Substitutions in a nanobody against a Leucobacter protein-tyrosine-phosphatase

The target was a protein-tyrosine-phosphatase from Leucobacter: MSTVDPIRPFRISFVCSGNICRSPMGEVVLRSLAEQAGLGERFVVTSRGTHGYHVGDPADPRTLVALAECGYDGSAHRAAQVSPADIEQHDLLIALDRGHERRLRSLGADPRRLSLLTAFDPERPADPDVFDPYYSDQHSFDEVLAQVERSSAVLLDRLVARMEE

The starting nanobody, numbered sequentially rather than by an antibody scheme, was: QVQLVESGGGLVQPGGSLRLSCAASGITFYLNPMGWYRQAPGKQRELVARSFLESLTKYADSVKGRFTISRDNDKSTVYLQMNSLKPEDTAVYYCNIDAKRRGGGGREESWGQGTQVTVSS

However plausible they seem, all structures and binding effects described here were computed, not measured.

1. G105P, in CDR3 of the nanobody, was predicted to be helpful. The glycine had made no lasting contact, whereas the proline lay against Y72 and D73 in a target loop. Nearby, the backbones of binder R101 and G103 gained hydrogen bonds to the backbones of target G71 and E69, and binder Y30 settled against target A153. Proline restricts the backbone, so it probably held CDR3 in a shape that matched the target while adding a small nonpolar surface. This mutant became the parent, the best design so far and the basis for further substitutions.

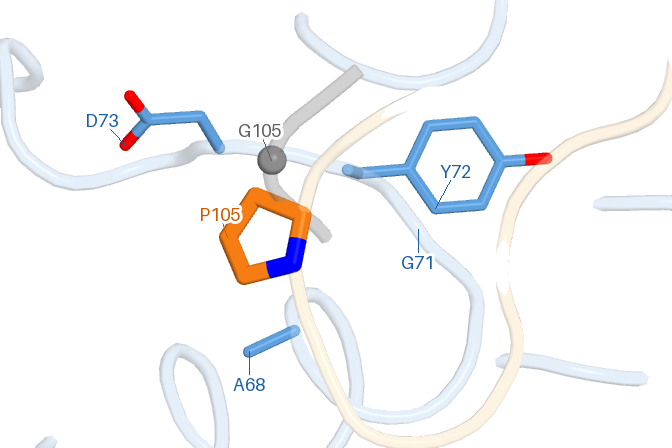
G105P beside target A68, G71, Y72 and D73, with the old binder laid onto the new pose, the old side chain in gray, the new one in orange and target residues in blue. Each close-up shows one of several predicted models, with close polar atoms joined by dashes; some don't hold up in repeat predictions, and the text doesn't count them.

2. With F52W in CDR2 and R102L in CDR3, computed binding went down sharply. In the parent, F52 had rested on L33, Q36 and A37 of a target helix, while R102 only grazed target E69. The mutant could not be placed reliably on the target. Tryptophan may have been too large for the phenylalanine's site, or the loss of a positive charge near E69 may have mattered, but the two effects could not be separated. Neither substitution was kept.

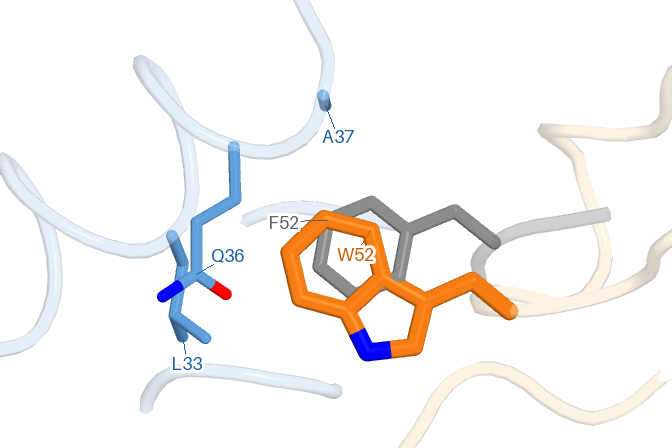
Close-up of F52W with target L33, Q36 and A37.

3. L56W, in CDR2, made the modelled interaction weaker. Leucine had touched target A37 and V160; tryptophan kept V160 but exchanged A37 for L39. Binder N32, R50 and D98 all gained hydrogen bonds to target Q36, yet these did not rescue the mutant. The contacts gave no clear reason, though the larger ring may have fitted less well between the target helices. The parent kept its leucine.

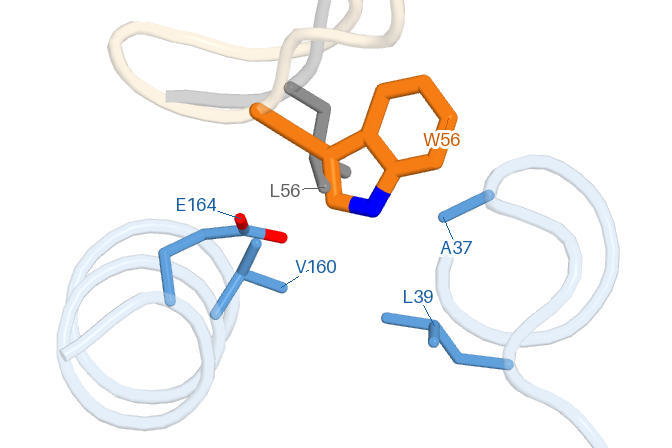
L56W shown with target A37, L39, V160 and E164.

4. G103R, in CDR3, was expected to reduce affinity. The glycine's backbone hydrogen bond to target E69 gave way to a salt bridge between the arginine and the same glutamate. At the same time, binder R101 and G104 lost their backbone bonds to target G71 and A68, and binder P105 came away from target Y72. An exposed charge pair was apparently a poor trade for the close fit of the loop, and the substitution was dropped.

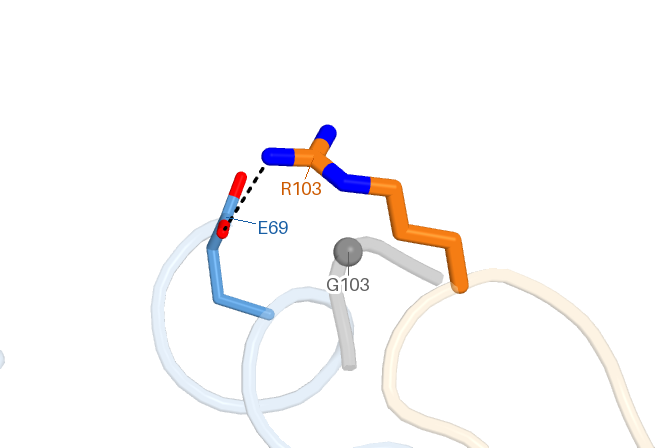
G103R and target E69 in close-up.

5. Computed binding went down with G103N. Asparagine only brushed target A68 and E69, and the glycine's backbone bond was gone. As with arginine, the bond from binder R101 to target G71 and the contact of binder P105 with target Y72 disappeared. Since two quite different side chains disturbed the same neighbors, the loop probably relied on glycine's small size or backbone freedom here. G103 stayed.

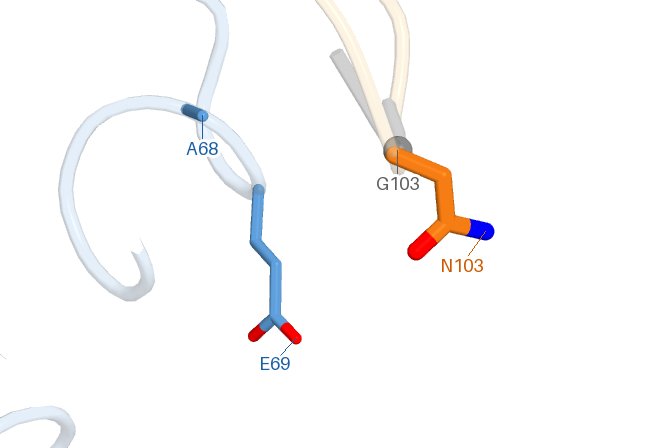
G103N next to target A68 and E69.

6. R101L, also in CDR3, was predicted to be harmful. Arginine had bonded through its backbone to target G71, whereas leucine leaned on target Y72. Binder K100 lost its own contact with Y72, and binder G103 and G104 lost their backbone bonds to target E69 and A68. The new hydrophobic contact seemed to come at the cost of the loop's alignment, a reminder that a side chain can matter even when its residue binds through the backbone. The parent was unchanged.

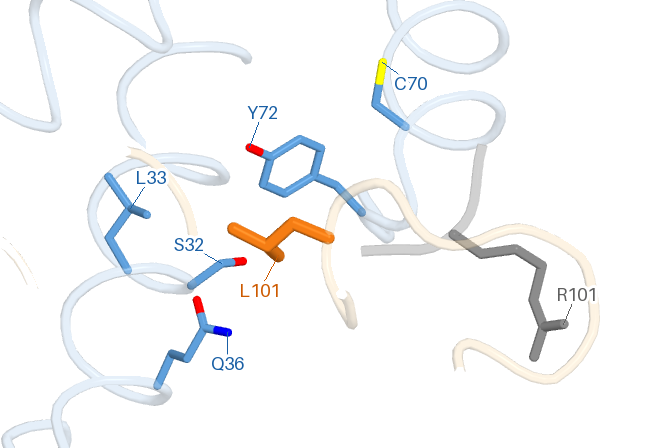
R101L with target S32, L33, Q36, C70 and Y72, the old binder laid onto the new pose.

7. Combining L53V in CDR2 with D98E in CDR3 was expected to reduce affinity greatly. L53 had sat on L156 and D157 of a target helix, and D98 had made only slight contact with target Q36. No dependable pose emerged for the mutant. The shorter, branched valine may have failed to reach the helix, or the longer glutamate may have crowded its surroundings. Neither was tested alone, and both were discarded.

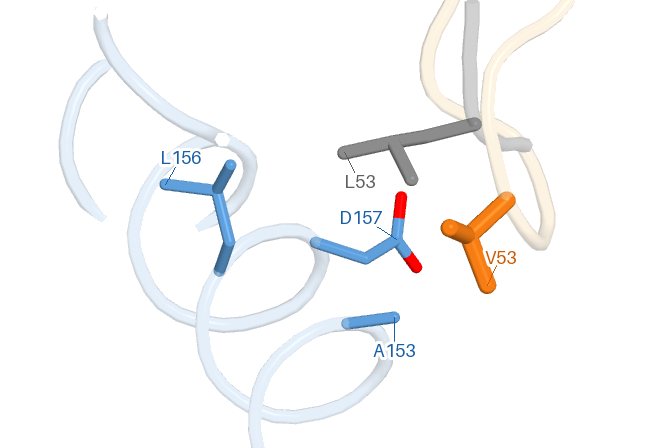
Close-up of L53V with target A153, L156 and D157.

8. The modelled interaction became much weaker with F52D. The aromatic ring had covered target L33, Q36 and A37, and with aspartate in its place the nanobody had no well-defined position on the target. A short, charged side chain is costly to bury and cannot cover such a largely nonpolar patch. This single substitution suggested that F52 was an anchor of the interface, and phenylalanine was retained.

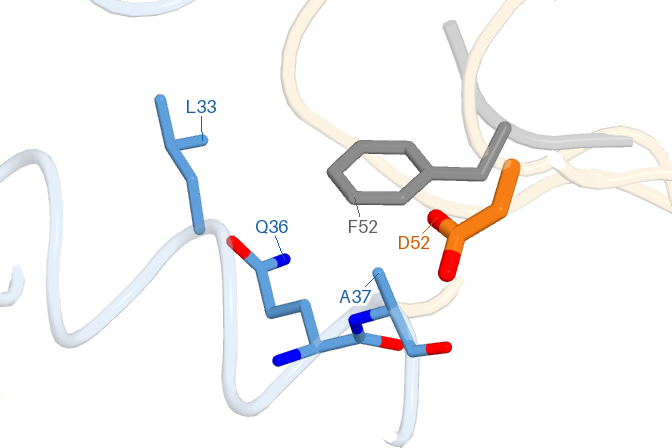
F52D with target L33, Q36 and A37, the mutant laid onto the parent's pose.

9. K100L, in CDR3, was expected to enhance affinity. Leucine touched target G71 and Y72, just as lysine had, but without bringing a charge to that surface. Elsewhere, binder Y30 gained a hydrogen bond to the backbone of target R150, binder R50 gained one to the backbone of target Q36, and binder D98 also bonded to Q36. A compact hydrophobic side chain plausibly let the nanobody seat more closely. The mutant became the new parent.

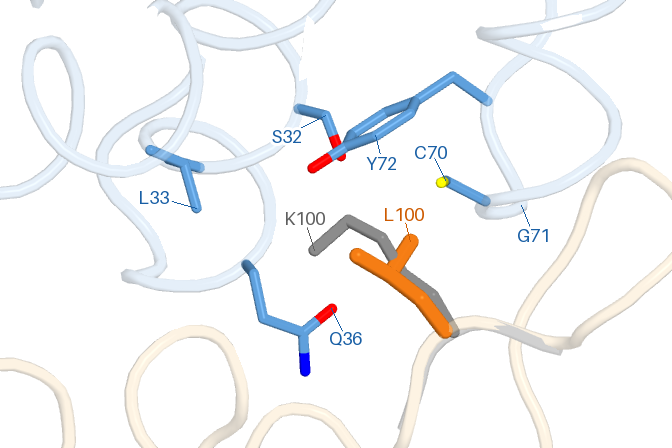
K100L among target S32, L33, Q36, C70, G71 and Y72.

10. Computed binding went up when P33A in CDR1 was paired with D98N in CDR3. Alanine lay against target Q36 as proline had, while asparagine lost the aspartate's hydrogen bond to Q36 and kept only a glancing contact. These contacts did not account for the gain. Freeing the CDR1 backbone or removing a negative charge could each have helped, but neither substitution could be credited alone. Both were carried into the next parent.

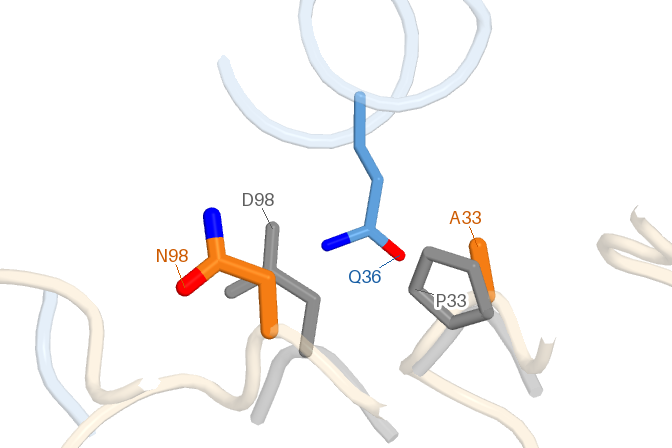
P33A and D98N around target Q36.

11. N32H, in CDR1, made the modelled interaction stronger. Histidine, like the asparagine before it, scarcely reached target Q36, but the neighboring binder residue L31 gained a backbone hydrogen bond to that glutamine. The benefit was therefore probably indirect, with histidine favoring a CDR1 shape that presented its backbone to the target. This mutant took over as the parent.

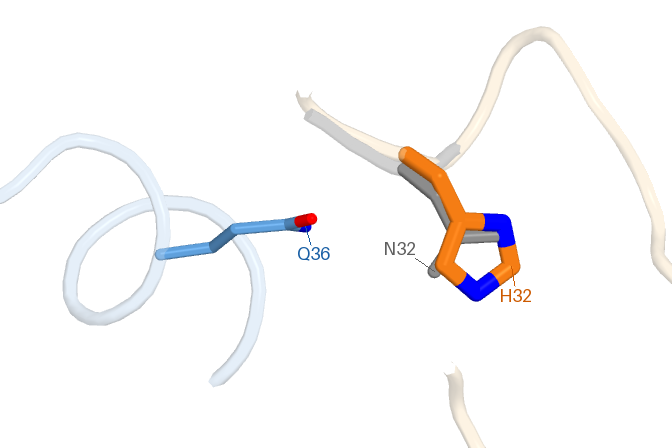
N32H near target Q36.

12. L100F, in CDR3, was predicted to be very harmful. Phenylalanine kept the leucine's contacts with target G71 and Y72 and extended to target S32, while binder R107 lost its hydrogen bond to that serine. The ring may have been too bulky for the space and displaced a useful polar partner. Leucine remained in the parent.

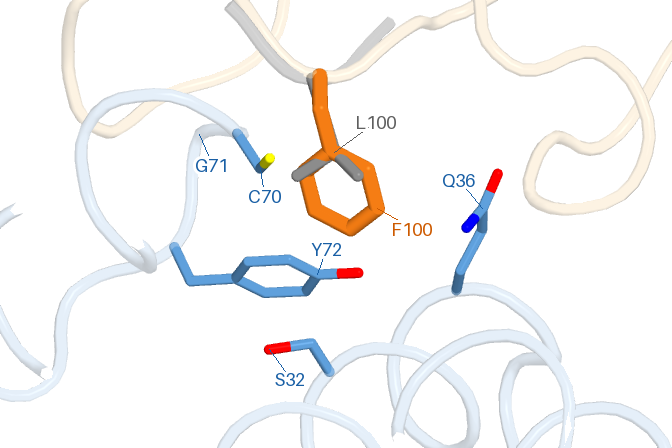
L100F with target S32, Q36, C70, G71 and Y72.

13. Computed binding fell steeply with L100I. Isoleucine still touched target G71 and Y72, but binder P105 lifted off target A68 and Y72, and binder A33 lost its packing against target Q36. Isoleucine has the same volume as leucine but branches closer to the backbone, which may have shifted the surrounding loops. Together with the phenylalanine mutant, this suggested that shape mattered here as well as hydrophobicity. The substitution was not kept.

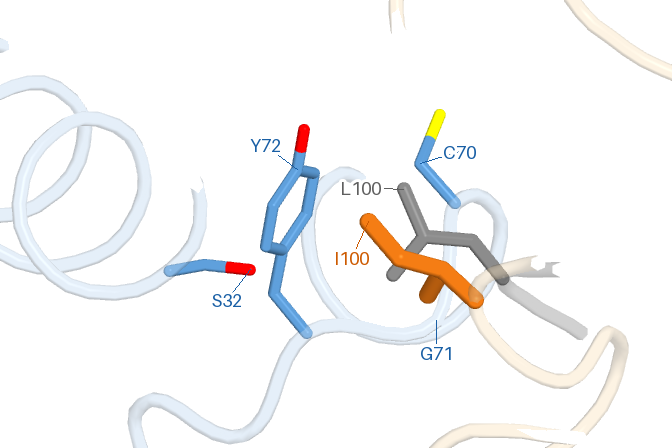
L100I with target S32, C70, G71 and Y72.

14. L31N, in CDR1, left the modelled interaction far weaker. Leucine had rested on target E149 and bonded through its backbone to target Q36; asparagine touched target R150 instead, and the whole pose moved. Binder Y30 lost its hold on target R150 and A153 and met P122, binder A33 lost its backbone bond to target Q36, and binder L56 reached target L39. The shift also brought the negative charges of binder E54 and target D157 close together. Leucine's nonpolar bulk had probably kept CDR1 in register, and it was retained.

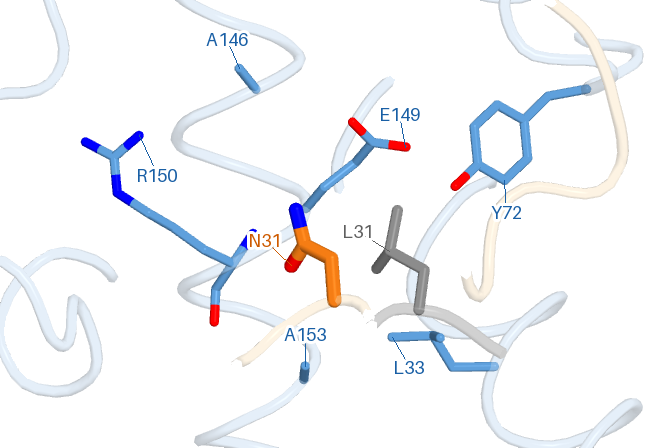
L31N with target L33, Y72, A146, E149, R150 and A153.

15. H32Q in CDR1 together with G104R in CDR3 was expected to reduce affinity. Glutamine stayed at the fringe of target Q36, as histidine had, and arginine preserved the glycine's backbone bond to target A68. The contacts thus left the loss unexplained, and it could not be assigned to either substitution. The parent stood.

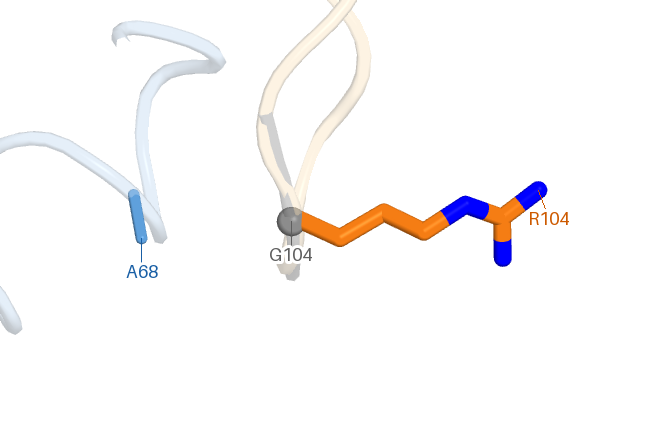
Close-up of G104R with target A68.

The best design carried N32H, P33A, D98N, K100L and G105P. Its predicted binding was far stronger than that of the starting nanobody, and its interface was modelled with confidence.

Its sequence was: QVQLVESGGGLVQPGGSLRLSCAASGITFYLHAMGWYRQAPGKQRELVARSFLESLTKYADSVKGRFTISRDNDKSTVYLQMNSLKPEDTAVYYCNINALRRGGPGREESWGQGTQVTVSS

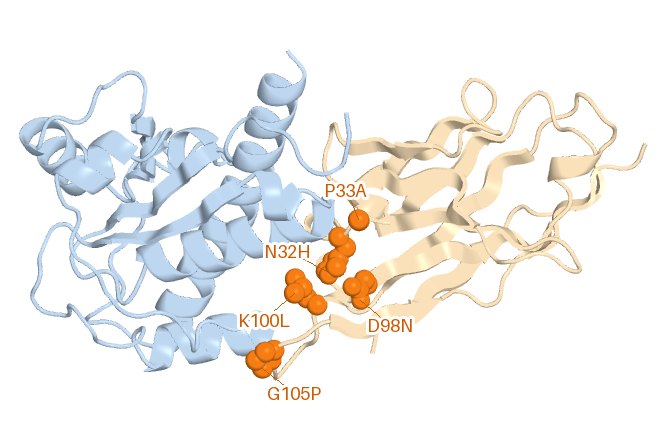
The whole final complex, with the target in pale blue, the binder in pale orange and the side chains that differ from the start as orange spheres.

On the target's helices, the predictions favored well-fitted hydrophobic side chains: binder F52 over target L33, Q36 and A37, binder L31 on target E149, and binder L56 on target V160. Binder Y30 and L53 covered the stretch from target R150 to D157, although neither was varied alone. Polar contacts gathered at target Q36, which bonded to binder R50 and the backbones of L31 and A33, and at target D157, which bonded to binder S55 and the backbone of E54. Histidine at binder position 32 seemed to support this arrangement indirectly.

Along target A68 to D73, the predictions favored a CDR3 that paired backbone with backbone through R101, G103, G104 and G106. That loop did best with glycine at 103, proline at 105 and leucine at 100, while R107 reached target S32. The models argued against a charge at binder position 52, a small polar residue at 31, tryptophan at 56, an aromatic or beta-branched residue at 100, and new side-chain contacts at 101 or 103 that came at the expense of the backbone pairing.